# Mutating a minibinder against a DUF3606 domain-containing protein

The starting design is a 94-residue minibinder that lays its second and third helices against a DUF3606 domain-containing protein from *Nannocystis*. All structures and outcomes here come from model predictions, and none from experiment.

Target sequence: MTAAKKIRGPHDPKKIDLNHDWELDYWTRELGVTELELREAIRSVGTNDTERVRKHLMGARPEQIITRSA

Starting design: NLNLLDAEKDKKFKNKRERRRIIRMLIRILRRIRRFLRRLFKNAKDPKKRRKLRRAIELADFLIDYARRHDDVRAVMRFLRELMERIRKIIRSQ

Predicted structure:
Amino acid sequence: MTAAKKIRGPHDPKKIDLNHDWELDYWTRELGVTELELREAIRSVGTNDTERVRKHLMGARPEQIITRSA
Amino acid sequence: NLNLLDAEKDKKFKNKRERRRIIRMLIRILRRIRRFLRRLFKNAKDPKKRRKLRRAIELADFLIDYARRHDDVRAVMRFLRELMERIRKIIRSQ
């Protein structure tokens, strides 16, 4: 009957909130990182602002995107 | 089912000291893992492998700090599981 809660988008796309499992699934998929990596990035940047966190994650992999190295 | 939920809540509440004990043990494990990763990093010559190891060390550092700040055993164990999987992939790739 119902689709999984993971289908919906975030409440505020400008802020990364990780209070619910569907938010974790969305942001990890959207940013191409794991939950651990994402929480590390938010902590390092000091804010949950999506653009700042995204830039940090991209800057942490400046040369090639390691996830696609194969 | 409702009784099981109530029992779990009571166990968590009564076991706050046990959660802290488990967290301290996990921190010791994480420090051993970080030391192991640093040894691998010291011996690794491939730049791609070195970057993966450096990232794993950064994640281990974060997780140690996370465990000190949060009394959430389930989260720490979930993250430790991810860290170990990452390490396994690094080792198997070379």

The site is mainly helical, with the target's hydrophobic Leu36 lying among charged neighbours. Binder Leu59 and Phe62, on helix 2, and Phe79, on helix 3, all rest against this leucine, while binder Glu82 touches it and hydrogen-bonds to target Thr34. Around them, binder Arg55, Asp65, Arg78 and Arg86 form salt bridges with target Glu40, Arg43, Glu35 and Glu37, respectively.

Each mutant is built from the running best and compared with it.

## Phe62Ala and Arg86Phe

Were the binder to take on Phe62Ala and Arg86Phe, the predicted result would be weaker binding. On helix 2, Phe62 spans target Leu36, Arg39, Glu40 and Arg43, whereas alanine reaches only Glu40. On helix 3, Phe86 gives up the salt bridge to target Glu37 and finds no lasting partner. The pose also shifts. Either loss could matter, and the starting design remains the running best.

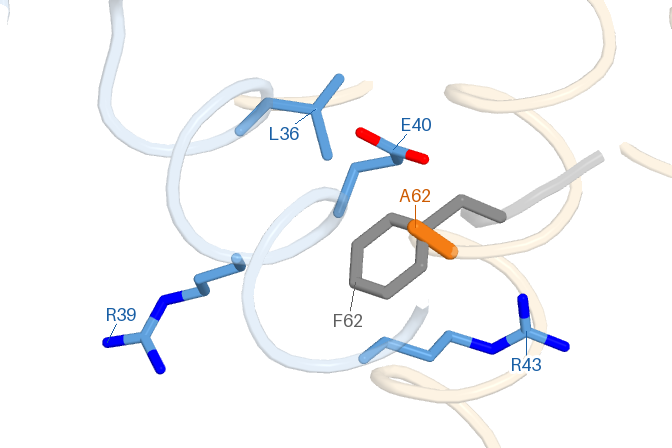
Phe62Ala beside target Leu36, Arg39, Glu40 and Arg43, with the old side chain in gray, the new one in orange and the target's residues in blue. Throughout, dashed lines are the polar contacts of just the one model drawn; the text goes by what most predictions agree on, which may be fewer bonds.

## Asp71Asn and Lys89Arg

With Asp71Asn and Lys89Arg, the binder is predicted to bind the target more readily. Neither position 71, in a loop, nor position 89, on helix 3, keeps a contact with the target before or after. The only new encounter brings binder Glu58 near the like charge of target Glu40, so the contacts do not explain the gain. Both mutations enter the running best.

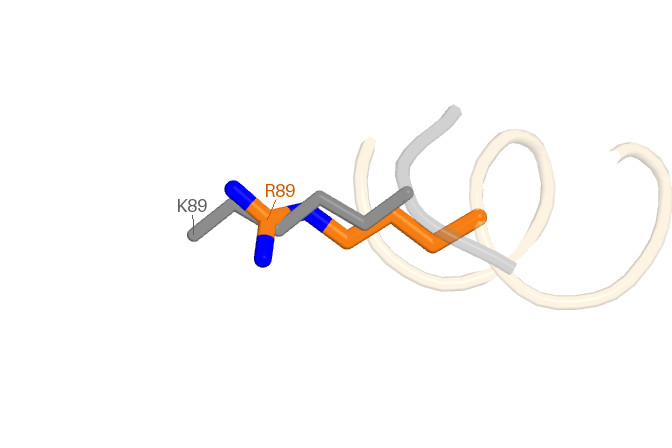
Lys89Arg, with no target residue near enough to be drawn.

## Leu59Phe

If we introduce Leu59Phe, we expect far looser binding. Leu59, on helix 2, fits against target Leu36, Glu37 and Glu40, but the mutant cannot be placed on the target with confidence. Phenylalanine is also hydrophobic, so the likely difficulty is shape: a broad, rigid ring may not fit where leucine does. Leu59 stays.

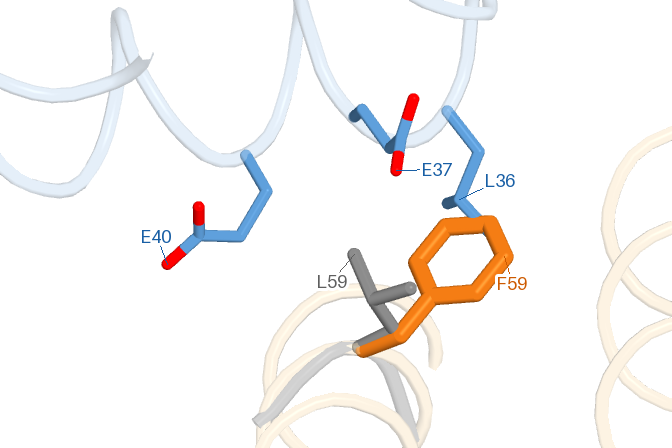
Leu59Phe laid onto the earlier design's pose, with target Leu36, Glu37 and Glu40.

## Arg55Tyr

Were the binder to adopt Arg55Tyr, the computed result would be an improvement in binding. Arg55, on helix 2, forms a salt bridge with target Glu40 but also lies near the positive charge of target Arg61. Tyrosine instead settles against target Glu37, Ala60, Arg61 and Pro62. Binder Lys52 also comes to touch Pro62, while binder Phe79 loses contact with target Arg39.

Broader packing and relief from repulsion plausibly outweigh the lost bridge, since an exposed ion pair competes with water and often contributes little. Tyr55 joins the running best.

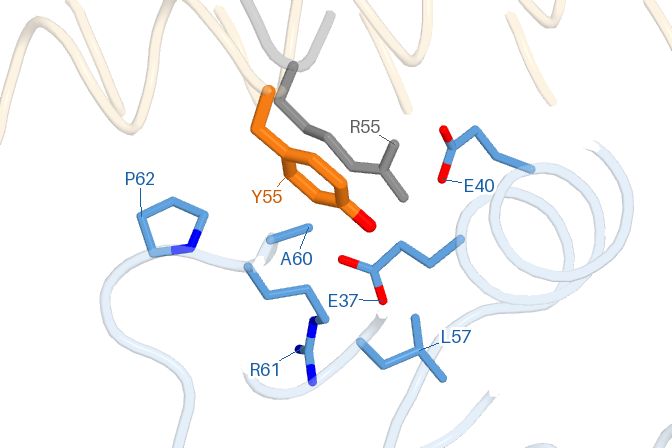
Arg55Tyr among target Glu37, Glu40, Leu57, Ala60, Arg61 and Pro62.

## Arg86Phe

Carrying Arg86Phe alone, the binder is predicted to bind less readily. The helix 3 salt bridge to target Glu37 gives way to packing against target Ile65. Among other adjustments, binder Tyr55 gains a hydrogen bond to Glu37 and binder Glu82 loses its bond to target Thr34. Here, trading an ion pair for an aromatic contact apparently costs more than it returns, and Arg86 is retained.

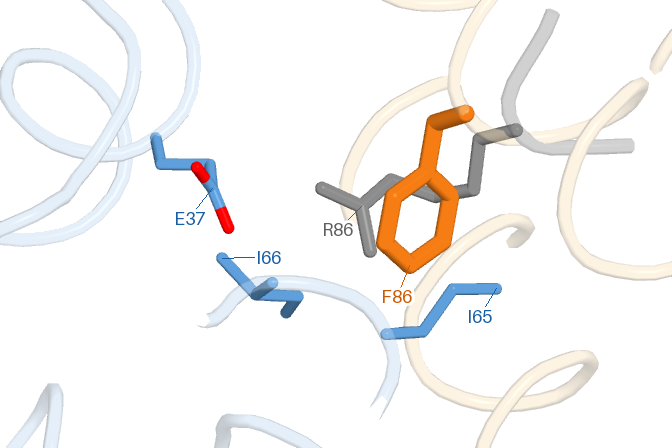
Arg86Phe with target Glu37, Ile65 and Ile66.

## Lys48Arg

If we make Lys48Arg, predicted binding holds about steady. This helix 2 position keeps its positive charge, and neither side chain has a persistent target partner. Binder Phe79 regains its contact with target Arg39, without evident benefit. The running best is unchanged.

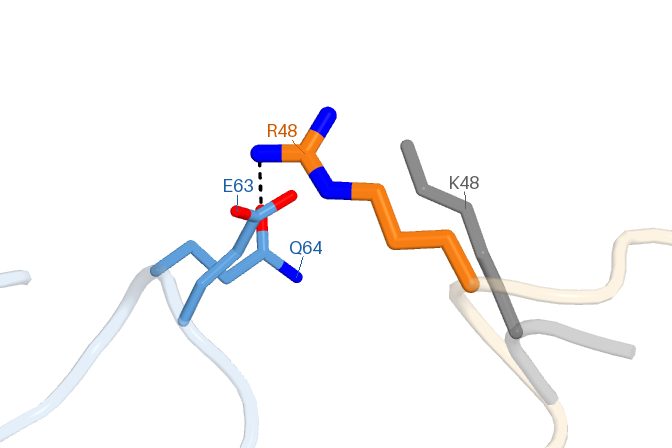
Lys48Arg with target Glu63 and Gln64.

## Leu59Asp and Phe62Tyr

Were Leu59Asp and Phe62Tyr made together, the predicted result would be a large loss of binding. Both original helix 2 residues lie against target Leu36 and Glu40, with Phe62 extending to Arg39 and Arg43. The mutant has no reliable placement.

Aspartate would put a negative charge beside both a leucine and a glutamate, while tyrosine adds a hydroxyl that needs room and a partner. Their effects cannot be separated, and neither is kept.

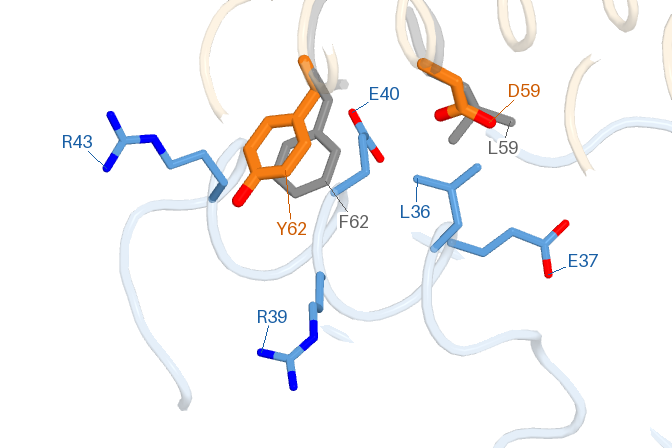
Leu59Asp and Phe62Tyr laid onto the earlier design's pose, with target Leu36, Glu37, Arg39, Glu40 and Arg43.

## Arg78Gln and Glu82Gly

With Arg78Gln and Glu82Gly, both on helix 3, the binder is expected to bind far less readily. Arg78 normally pairs with target Glu35, and Glu82 hydrogen-bonds to target Thr34 while resting on Thr34 and Leu36. No trustworthy pose emerges for the mutant. Glutamine lacks the charge for a salt bridge, and glycine removes a side chain and tends to destabilize helices. Either could be responsible, and both are discarded.

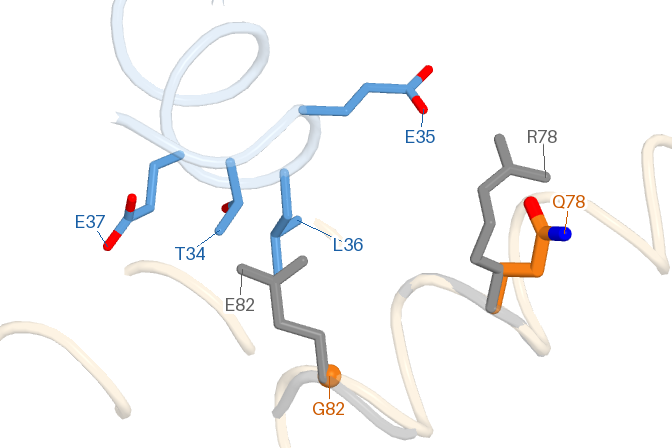
Arg78Gln and Glu82Gly laid onto the earlier design's pose, with target Thr34, Glu35, Leu36 and Glu37.

## Arg86Lys

If we introduce Arg86Lys, the prediction is looser binding. Lysine preserves the salt bridge from helix 3 to target Glu37, so charge alone seems insufficient. Elsewhere, binder Tyr55 slips off target Pro62, and binder Glu82 gains a hydrogen bond to the backbone of target Leu36 while trading the nearby negative charge of target Glu37 for that of Glu35.

Taken with Arg86Phe, this suggests that arginine's reach and broad hydrogen-bonding group suit the position. Arg86 stays.

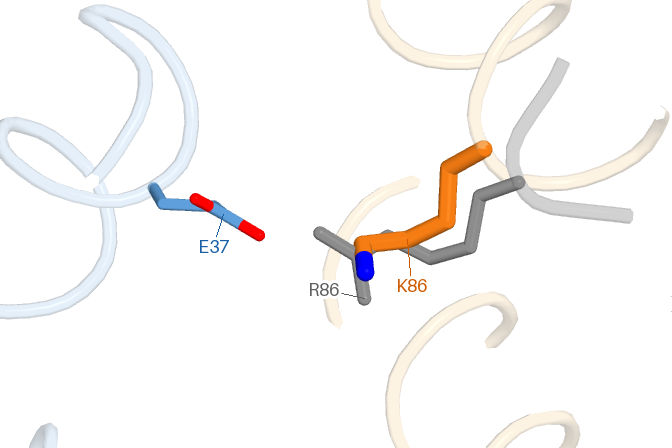
Arg86Lys with target Glu37.

## Arg78Tyr and Phe79Tyr

Were the binder to take on Arg78Tyr and Phe79Tyr, the modelled result would be much weaker binding. Of these helix 3 neighbours, Arg78 bridges to target Glu35 and Phe79 lies against Glu35 and Leu36. The mutant's position on the target becomes uncertain. The lost charge, a hydroxyl crowded into the packed surface, or both could account for this. The running best keeps its original pair.

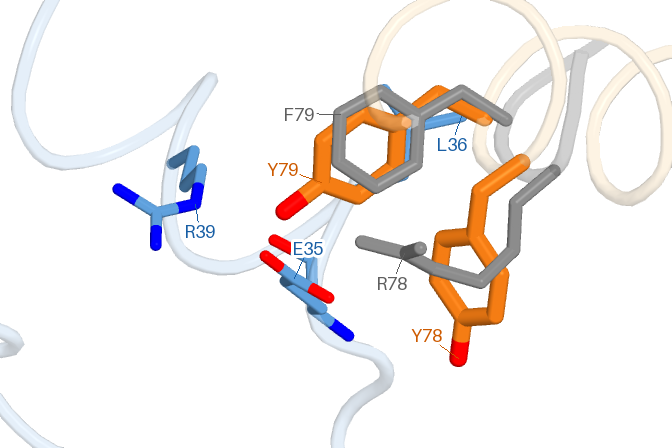
Arg78Tyr and Phe79Tyr laid onto the earlier design's pose, with target Glu35, Leu36 and Arg39.

## Phe62Leu

Given Phe62Leu, the binder is predicted to bind far less readily. The helix 2 ring covers target Leu36, Arg39, Glu40 and Arg43, but with leucine no convincing pose is found. Hydrophobicity is evidently not enough. A flat ring can lie along the long side chains of arginine and glutamate, which a smaller, branched group probably covers poorly. Phe62 is retained.

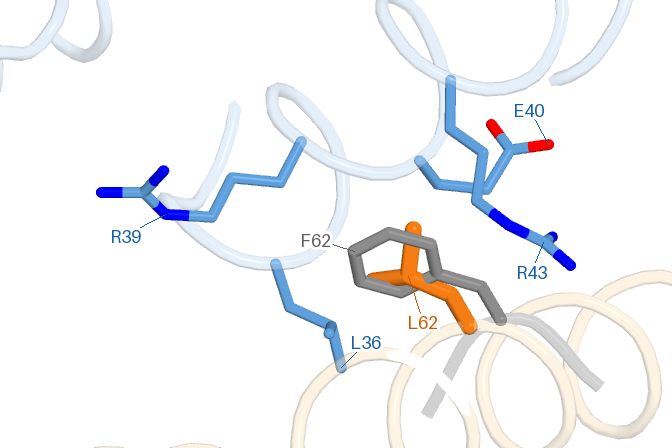
Phe62Leu laid onto the earlier design's pose, with target Leu36, Arg39, Glu40 and Arg43.

## Glu82Met

If we substitute Glu82Met on helix 3, we expect much looser binding. Glu82 sits near the like charge of target Glu37, but it also packs against target Thr34 and Leu36 and hydrogen-bonds to Thr34. The methionine mutant lacks a dependable pose. Methionine removes the repulsion but is a poor hydrogen-bonding partner, which suggests that this position needs a polar tip. It is not carried forward.

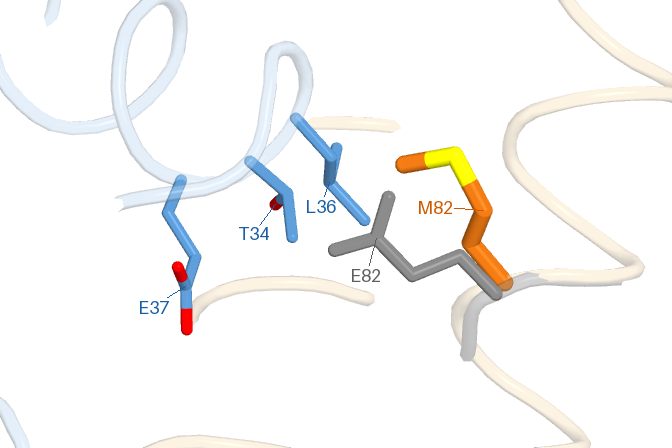
Glu82Met laid onto the earlier design's pose, with target Thr34, Leu36 and Glu37.

## Lys52Arg and Phe62His

Were helix 2 to carry Lys52Arg and Phe62His, the predicted result would be a large drop in binding. Lys52 touches target Pro62, while binder Phe62 covers the patch from target Leu36 to Arg43. This mutant also cannot be positioned confidently. Histidine's smaller, more polar ring is a reasonable suspect given the result with leucine, although Arg52 may contribute. Neither mutation is kept.

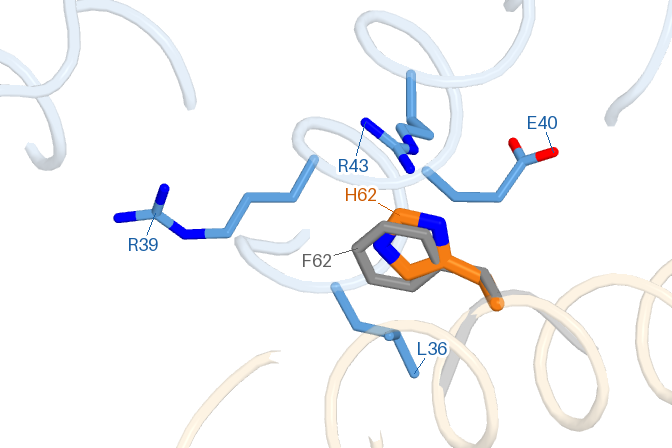
Phe62His laid onto the earlier design's pose, with target Leu36, Arg39, Glu40 and Arg43.

## Phe79Met and Glu82Gln

With Phe79Met and Glu82Gln on helix 3, the binder is predicted to bind more readily. Met79 keeps phenylalanine's contacts with target Glu35 and Leu36 and also reaches Arg39. Gln82 still rests on target Thr34 and Leu36, but hydrogen-bonds to the backbone of Glu35 and Leu36 in place of the bond to Thr34. The repulsion from target Glu37 disappears. In addition, binder Leu63 and Leu83 now meet target Leu36, and binder Tyr66 meets target Arg39.

A flexible hydrophobic chain and a neutral amide may let both helices close more snugly around the target's leucine. The credit belongs to the pair, which becomes part of the running best.

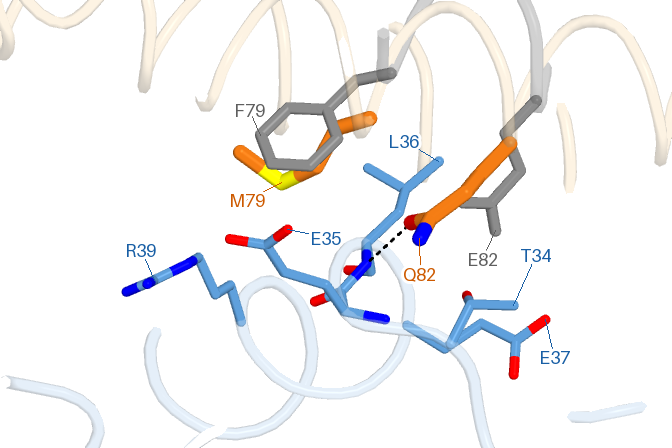
Phe79Met and Glu82Gln with target Thr34, Glu35, Leu36, Glu37 and Arg39.

## Met79Gln

If we then introduce Met79Gln, predicted binding becomes far looser. Met79 packs from helix 3 against target Glu35, Leu36 and Arg39, whereas the mutant has no well-defined pose. Glutamine is similar in length, so polarity is the likely problem: burying an amide against leucine sacrifices hydrogen bonds to water. This also fits phenylalanine being tolerated here and the poor result of the mutant containing tyrosine. Met79 stays.

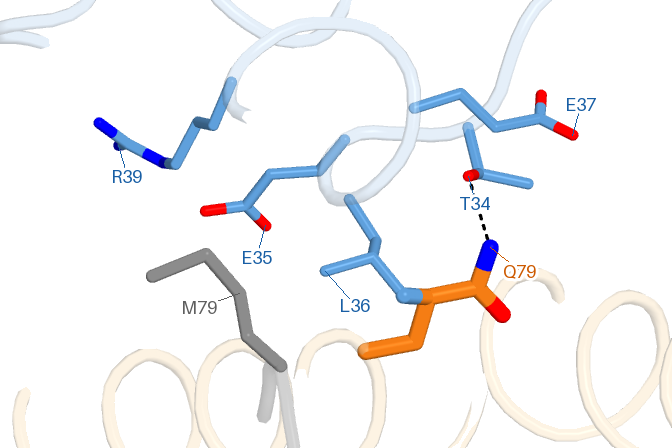
Met79Gln laid onto the earlier design's pose, with target Thr34, Glu35, Leu36, Glu37 and Arg39.

## Arg51His

Were the binder to adopt Arg51His, predicted binding would be essentially unchanged. Both side chains reach from helix 2 to target Pro62, suggesting that this peripheral contact does not depend on arginine. The running best keeps Arg51.

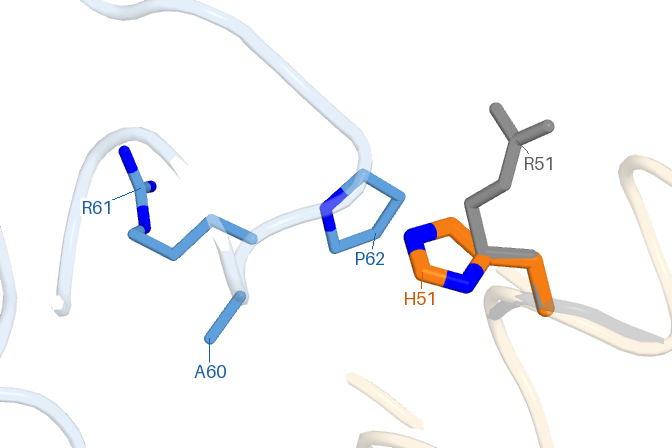
Arg51His with target Ala60, Arg61 and Pro62.

## The resulting design

The best design overall carries Arg55Tyr, Asp71Asn, Phe79Met, Glu82Gln and Lys89Arg. It is predicted to bind far better than the starting design, and its interface is modelled with confidence.

Final design: NLNLLDAEKDKKFKNKRERRRIIRMLIRILRRIRRFLRRLFKNAKDPKKRRKLRYAIELADFLIDYARRHNDVRAVMRMLRQLMERIRRIIRSQ

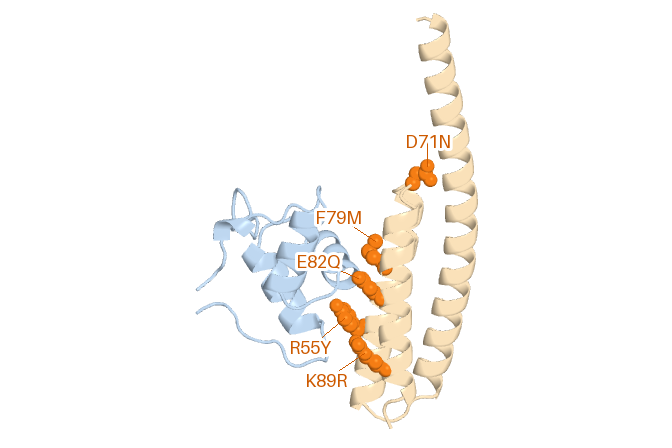
The whole final complex, with the target in pale blue, the binder in pale orange and side chains that differ from the start as orange spheres.

## What this target wants from a binder

The predictions favor a closely fitted hydrophobic surface around target Leu36: leucine at binder position 59, phenylalanine at 62 and a nonpolar side chain at 79, supported by Leu63 and Leu83. Position 82 appears to need hydrogen bonding, and the best combination pairs Gln82, which binds the target's backbone, with Met79.

Toward the rim, they favor tyrosine at binder position 55, against target Ala60, Arg61 and Pro62, and arginine at 86, which finally bridges to both target Glu37 and Glu63. Binder Arg78 and Asp65 keep their bridges to target Glu35 and Arg43, though neither is tested alone. Binder positions 48 and 51 tolerate the substitutions tried.

The predictions argue against a bulky ring at binder position 59, a smaller side chain at 62, a polar one at 79, methionine at 82, and lysine or phenylalanine at 86. At this site, keeping a residue's charge or hydrophobicity is often not enough, and its shape appears to matter too.